Redesigning a minibinder against a Spiroplasma phosphatase

The target is a dual specificity protein phosphatase from an unclassified Spiroplasma.

Target sequence: MKNYRKIINYLYLGDYQSKPAFCEFIVSAASDFFAQKIPNLDDQSEQVYLSDDKKELYLNLLDYPEIGTLDKKVLKAGLNFIDEHLKEEENVFVHCVWGVNRSASLVFIYLVINNHLSQDNFHSAWKQFKKNYSRANPNPAYWHYLNHEFPYNDLKNK

Starting binder: SPELRRRLREIIERLLRLIDRIRRVREAEDRRELEEIEREFKQVKARAEQDPDLVNVPWYAQQGIYMAEYLLEGYIVPPSQFNLLRRGRRLVR

Modelled complex:
Amino acid sequence: MKNYRKIINYLYLGDYQSKPAFCEFIVSAASDFFAQKIPNLDDQSEQVYLSDDKKELYLNLLDYPEIGTLDKKVLKAGLNFIDEHLKEEENVFVHCVWGVNRSASLVFIYLVINNHLSQDNFHSAWKQFKKNYSRANPNPAYWHYLNHEFPYNDLKNK
Amino acid sequence: SPELRRRLREIIERLLRLIDRIRRVREAEDRRELEEIEREFKQVKARAEQDPDLVNVPWYAQQGIYMAEYLLEGYIVPPSQFNLLRRGRRLVR
């Protein structure tokens, strides 16, 4: 539980207390930490906060098990941030609280969309992902989304 | 059904008591009690997994397991994780 894992070059995943020092850019995929940034927002309805130095992206992703919890706009913001920095060969650390649901799901989606994992079969792609990141344990809402929206065509049209 | 509602109430009440215990133990840093709480969360999870009508109960129990493991390793559990009391209660209605 308490560690990070290298997923692909420049992309790292783990719990909120395991950020490697060499990762300059952070995606905080947890409403838990987003809530702390709400006073800094110009528009209080925003679900995404980018730090002033543009190195830390906070996503309002809820860890609720009810189907329909996920917000595609928020996921897309996270995916775009990861893609932007990986293309510049900059190290990105993606986390939530435990590193098992929200952050793991976001990274899995990124890998599928960018053809690092199979786009043809969800269970095959998931099996490959779990080989590298065995901690992944999506909640019912995230599992339902990951399975039923595969291969995430709505999130590819950026 | 009345029988399903009774089973759900019993297991959710057990879950809520465990969450309350782990909140109190967090401040006392009692490692033996944390290990017992983790064990009991695992028992709740296993029982709930055997009952397909208890759809989200295994997930709530799993959050308790993570909290106990984090505390045993000396890590800080964010206060938001205790929201399980409010969310778990919704399963009974």

Every structure here is computed, and every binding outcome is a prediction drawn from those structures rather than a measurement.

1. The first variant is Y70I+E73K+Y75L+V77A. In the binder's third helix, Y70 lies against target M1, Y16 and W98 and hydrogen-bonds to D15, while E73 grazes target K2. In the following loop, Y75 meets target K2 and Q17, and V77 leans on W98. The predicted verdict is much weaker binding, so the starting design remains the running best. The variant cannot be placed on the target with confidence. Losing both aromatic rings and a hydrogen-bonding hydroxyl plausibly strips this patch of its grip, though no single substitution can be blamed.

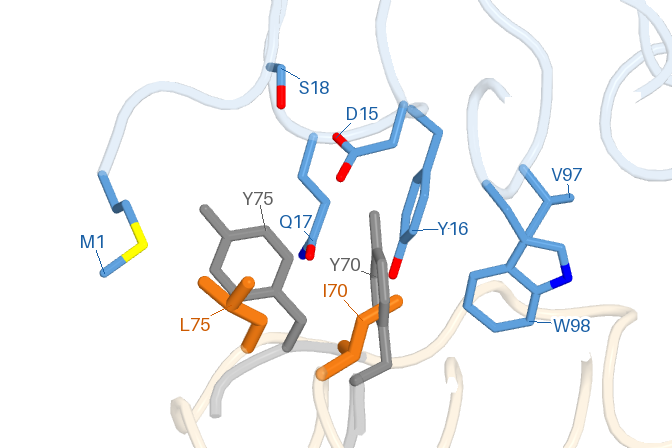
Y70I and Y75L near target M1, D15, Y16, Q17 and W98, with old side chains in gray, new ones in orange and target residues in blue. Each close-up shows one of several predicted models, with close polar atoms joined by dashes; a bond that most other predictions lack is treated as absent in the text.

2. N56→Y changes a residue in the binder's third helix that touches only target P65. The variant's predicted binding outperforms the running best, and Y56 is carried forward. The tyrosine keeps P65 and also reaches target E66 and P140. Aromatic rings sit well against prolines, so the gain probably comes from covering surface that asparagine is too short to reach.

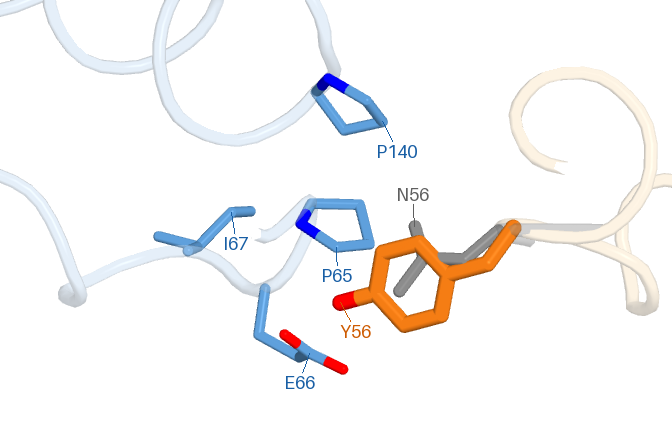
N56Y with target P65, E66, I67 and P140.

3. Next is M67→Y+Y75→F. Binder M67, in the third helix, only brushes target W98, and loop residue Y75 rests against target K2. Engineered into the running best, the pair is predicted to leave binding about the same, and it is not kept. Y67 makes no more of W98 than methionine does, while F75 adds target D15 and Q17. Nearby, binder Y70 trades its hydrogen bond to D15 for one to the W98 backbone and loses touch with Y16. Gains and losses may simply cancel, and the hydroxyl at position 75 appears dispensable in this setting.

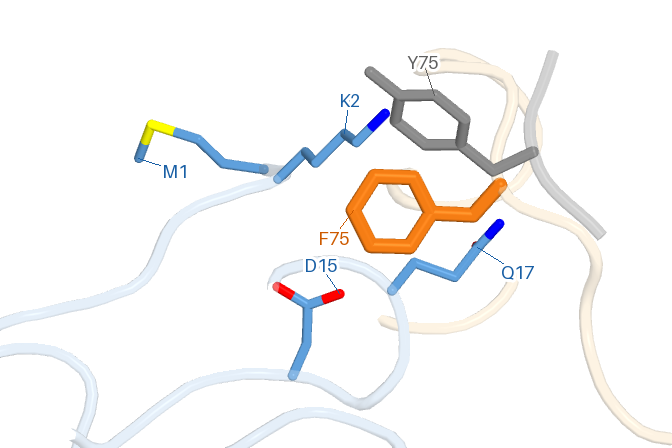
Y75F with target M1, K2, D15 and Q17.

4. Y70→W+E73→M+Q81→H+L84→Y spans two helices. Binder Y70 hydrogen-bonds to target D15 and Q17, and E73 skims M1 and K2. In the fourth helix, Q81 hydrogen-bonds to target D32 and W98, and L84 sits against D63 and Y64. The binder bearing these substitutions is predicted to stick less well than the running best and is dropped. Much of the interface looks intact: H81 keeps the glutamine's partners, M73 meets K2, and Y84 adds hydrogen bonds to target S31 and the D63 backbone. However, W70 lacks the hydrogen bond to D15, and binder S80 fits less closely against target D32. Those losses may matter, but the contacts give no clear explanation.

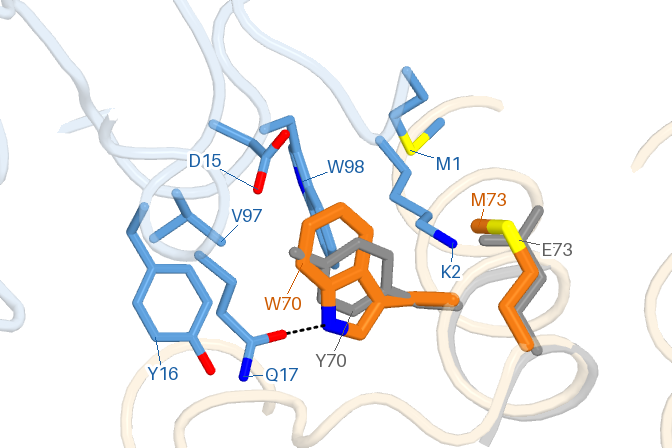
Y70W and E73M with target M1, K2, D15, Y16, Q17 and W98.

5. E40→L+W59→Y pairs a second-helix position that has no regular contact with the target and a third-helix tryptophan that spans target D63, P65, N139 and P140. The computed verdict is a large drop in binding, and the running best stands. L40 stays clear of the target. Y59 hydrogen-bonds to the D63 backbone and keeps P65 and N139, but both it and binder Y56 lose P140. The likeliest reading is that this site needs the breadth of tryptophan's double ring, although an indirect effect of L40 cannot be excluded.

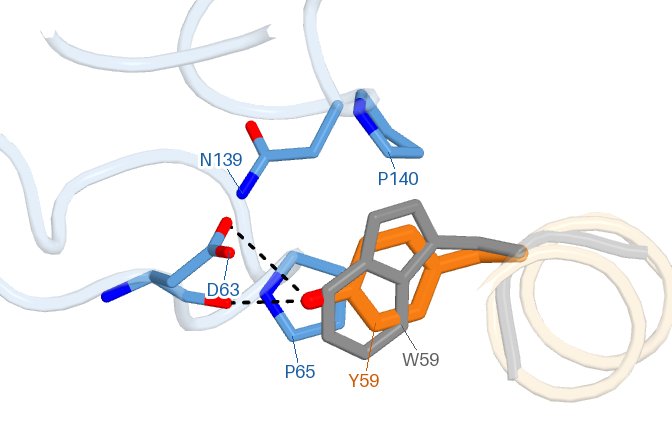
W59Y with target D63, P65, N139 and P140.

6. This variant is W59→R+Q62→Y+Q81→W+R87→Q. Binder W59 covers the site around target P65, and Q62 glances off N137. Binder Q81 hydrogen-bonds to target D32 and W98, while R87 touches Y64 and forms a salt bridge with E66. Predicted binding falls far below the running best, and nothing is kept. No reliable arrangement of the complex emerges. Losing W59 again is a natural suspect, but a bulky ring at the polar position 81 or the missing charge at 87 could also contribute.

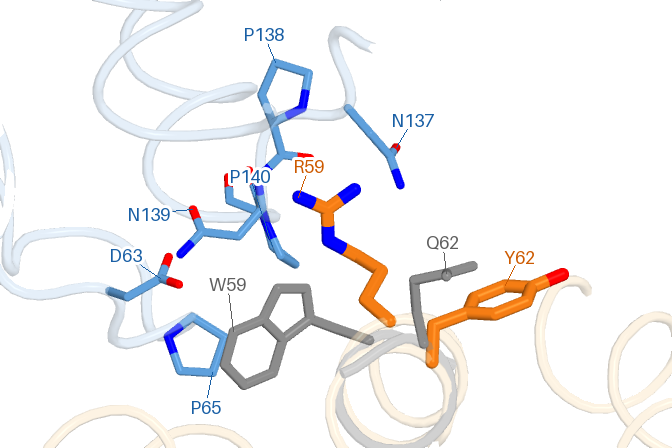
W59R and Q62Y, with the variant laid onto the earlier design's pose, beside target D63, P65, N137, N139 and P140.

7. M67→S+Q81→R replaces the binder methionine that grazes target W98 and the glutamine that hydrogen-bonds to target D32 and W98. Introduced together, they tighten predicted binding, and this variant becomes the running best. S67 settles against W98. R81 forms salt bridges with target D32 and D63 while lying along V97 and W98, though binder L84 loses contact with D63. Arginine's long stem and broad positive tip suit a greasy surface flanked by acids, apparently well enough to tolerate the like charge of target R102 nearby. That makes R81 the more obvious contributor, but S67 may share the credit.

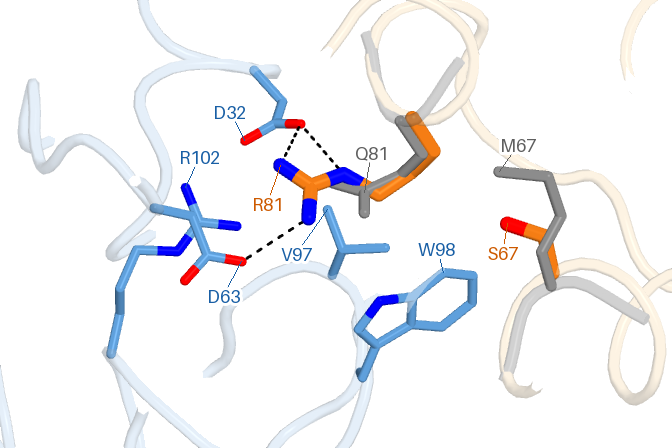
Q81R and M67S with target D32, D63, V97, W98 and R102.

8. S80→D+R90→H alters the binder's fourth helix, where S80 hydrogen-bonds to target D32 and R90 has a backbone hydrogen bond with target E66. The resulting binder is expected to stick far worse than the running best, so it is set aside. D80 hardly reaches D32, and H90 has no lasting contact. Putting a carboxylate where a hydroxyl meets an aspartate probably turns attraction into repulsion, though the lost link at position 90 may add to the damage.

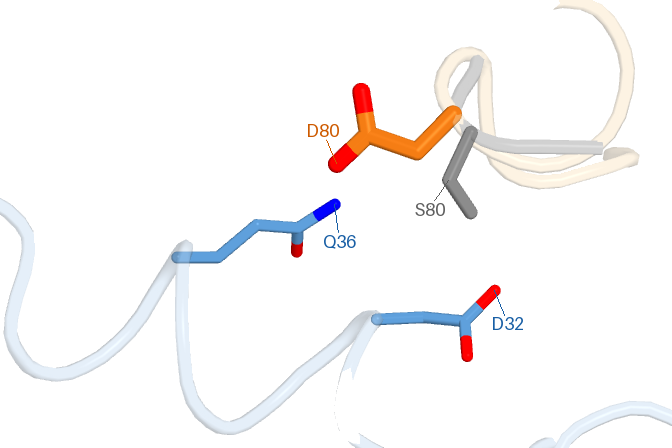
S80D with target D32 and Q36.

9. R87→H comes alone, at a fourth-helix position that no longer contacts the target consistently in the running best. The modelled verdict is weaker binding, and R87 stays. H87 rests against target Y64, and binder L84 regains D63, so the contacts do not account for the decline. Removing a positive charge near an acidic stretch of the target is one possibility, but only a tentative one.

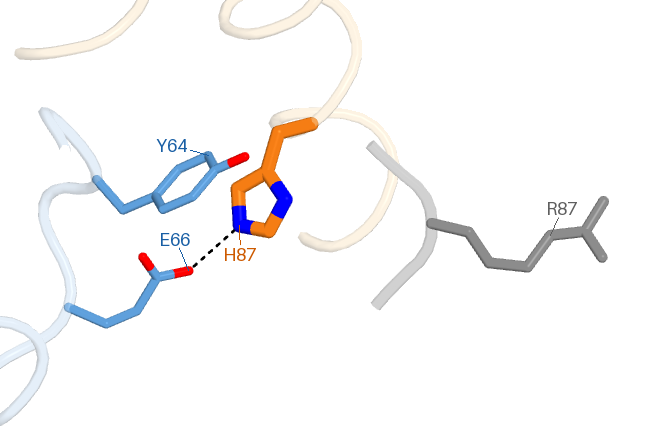
R87H, with the old binder laid onto the new pose, beside target Y64 and E66.

10. R81→K+R89→K exchanges arginines for lysines in the fourth helix. Binder R81 bridges target D32 and D63, and R89 touches target Y64 and pairs with E66. This variant underperforms the running best in predicted binding and is not carried forward. K81 keeps the salt bridge to D63 but loses D32, and K89 keeps Y64 but loses E66. Since the charge is unchanged, shape probably matters: lysine's compact tip spans acidic partners less readily than arginine's. How the loss divides between the positions is unknown.

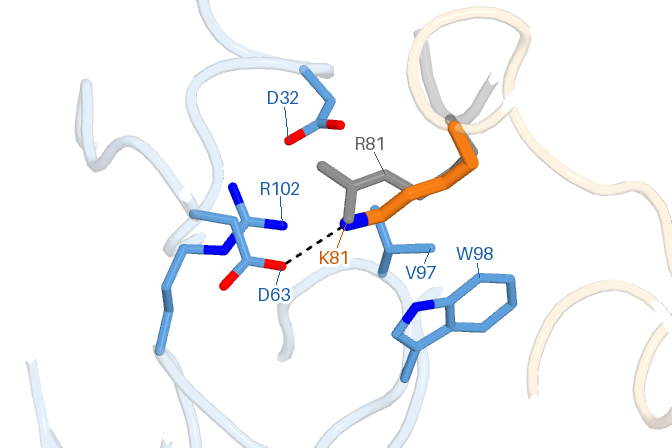
R81K with target D32, D63, V97, W98 and R102.

11. In Y60→I+P78→V, the third-helix tyrosine being replaced lies against target P65, and the loop proline nestles among target Y16, F33 and V97. Built into the running best, the substitutions are predicted to loosen binding greatly, and both are discarded. The complex has no dependable predicted structure. Proline probably both fits its hydrophobic niche and stiffens the binder's loop, while isoleucine cannot offer P65 a flat ring. Either loss could be responsible.

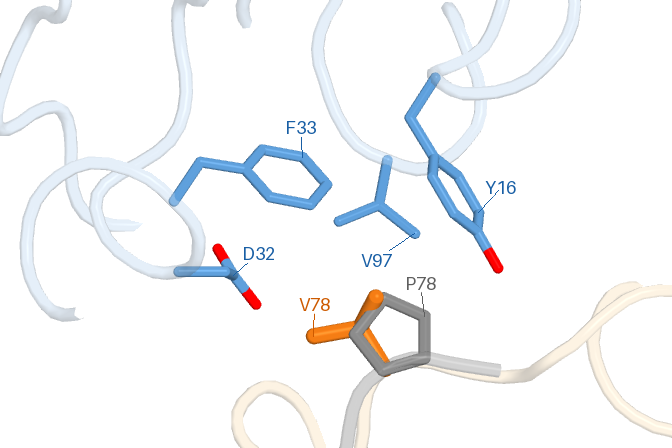
P78V with target Y16, D32, F33 and V97.

12. L91→R changes a residue near the end of the binder's fourth helix that makes no persistent contact with the target. The binder bearing it is predicted to stick worse than the running best, so L91 remains. The arginine finds no regular partner either, and the contacts leave this result unexplained.

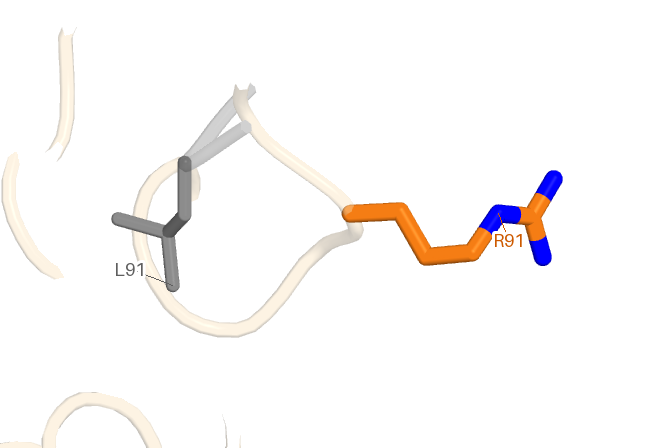
L91R, with the old binder laid onto the new pose and no target residue close enough to be drawn.

13. Now comes R47→E+Q63→N+I76→P+R87→H. Binder R47, in the second helix, and R87 have no consistent target partners. Binder Q63 hydrogen-bonds to target W98, and loop residue I76 makes backbone hydrogen bonds with Y16 and Q17. The verdict is improved predicted binding, and all four substitutions enter the running best. E47 stays away from the target, N63 keeps the bond to W98, P76 keeps the one to Y16, and H87 meets Y64. Binder W59 also gains a hydrogen bond to the target D63 backbone and contacts with V100 and N101. A shorter side chain at 63 or a stiffer loop may let the helix seat more closely. None of these changes is isolated here, and R87→H alone was unfavorable, so H87 may be a passenger or may depend on its companions.

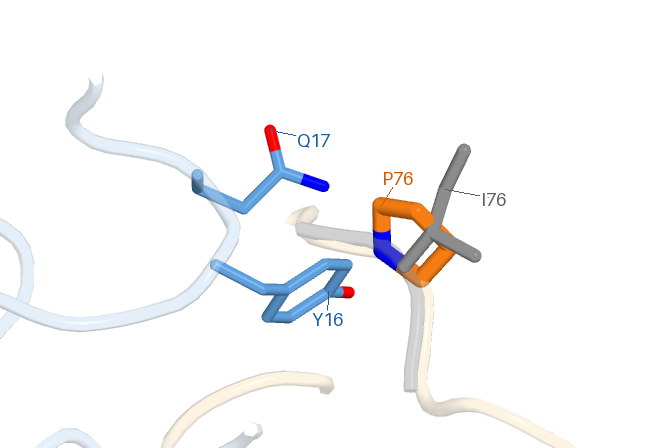
I76P with target Y16 and Q17.

14. L91→R returns on the new running best, where the leucine now touches target Y64. The variant's predicted binding roughly matches the running best, and it is not adopted. R91 also lies against Y64, perhaps using its hydrocarbon stem much as leucine does. The contrast with variant 12 suggests that this substitution's effect depends on the rest of the binder.

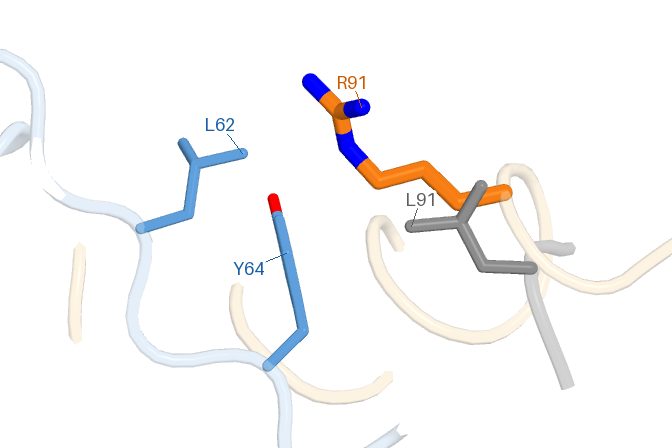
L91R with target L62 and Y64.

15. R32→A+L91→R changes the same leucine beside target Y64, along with a second-helix binder arginine that has no stable target contact. Added to the running best, the pair is predicted to preserve binding, and the running best is unchanged. A32 stays off the interface and R91 again meets Y64. Binder Y75 gains a hydrogen bond to the target M1 backbone, while binder Y66 loses its bond to N137. Set beside variant 14, this suggests that the binder's R32 matters little for predicted binding.

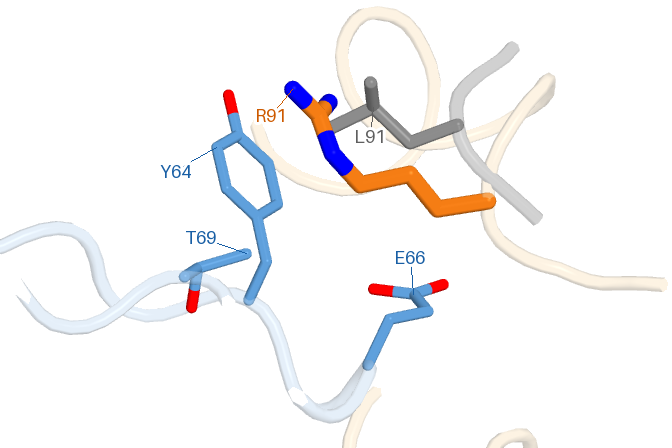
L91R with target Y64, E66 and T69.

16. R81→E reverses the charge of the binder residue that bridges target D32 and D63. The binder bearing it is expected to stick less well than the running best, so R81 is retained. E81 still lies along target V97 and W98 and forms a salt bridge with R102, but it now faces the like charges of D32 and D63. Binder H87 gains a hydrogen bond to target E66, and W59 loses V100. This single substitution suggests that satisfying the aspartates is worth more than pairing with R102.

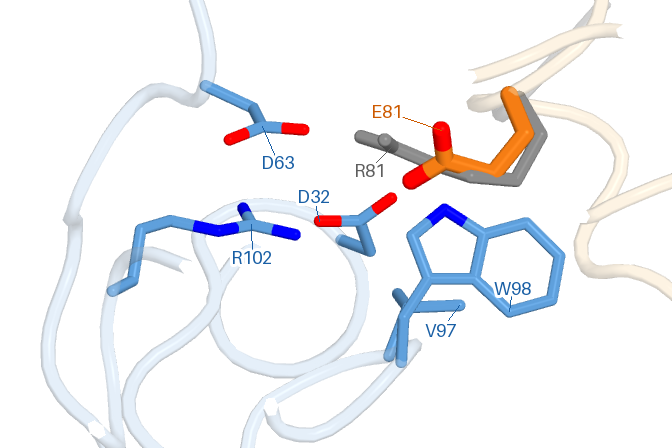
R81E with target D32, D63, V97, W98 and R102.

The overall best is variant 13, which carries R47→E+N56→Y+Q63→N+M67→S+I76→P+Q81→R+R87→H relative to the start. Its interface is modelled with confidence, and its predicted binding is far better than the starting design's.

Final binder: SPELRRRLREIIERLLRLIDRIRRVREAEDRRELEEIEREFKQVKAEAEQDPDLVYVPWYAQNGIYSAEYLLEGYPVPPSRFNLLRHGRRLVR

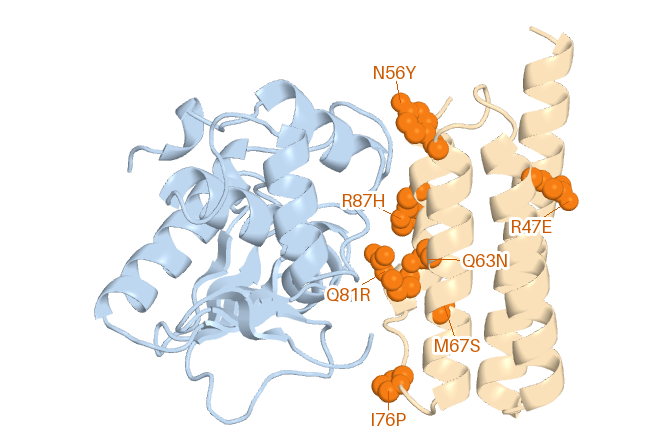
The whole final complex, with the target in pale blue, the binder in pale orange and side chains that differ from the start as orange spheres.

The predictions favor a binder that brings broad aromatic rings to the target's surface around P65 and P140. Tyrosine at binder position 56 is the clearest single gain, and it works alongside W59 and Y60. Around target W98, the favored design uses Y66, Y70 and V77 for coverage, a small amide at 63 for a hydrogen bond, and a hydroxyl at 70 for target D15. The binder's loop presents an aromatic ring at 75 to target K2 and Q17, a backbone hydrogen bond at 76 to Y16, and P78 to the niche formed by Y16, F33 and V97.

At the acidic site formed by target D32 and D63, the predictions favor a neutral hydrogen-bonding serine at binder position 80 and an arginine at 81. Positions 87 and 91, beside target Y64, depend more on context. The changes to avoid are acids at 80 or 81, lysines in place of the salt-bridging arginines, and replacements for W59, Y60, Y70 or P78, bearing in mind that most of these warnings come from variants with several substitutions at once.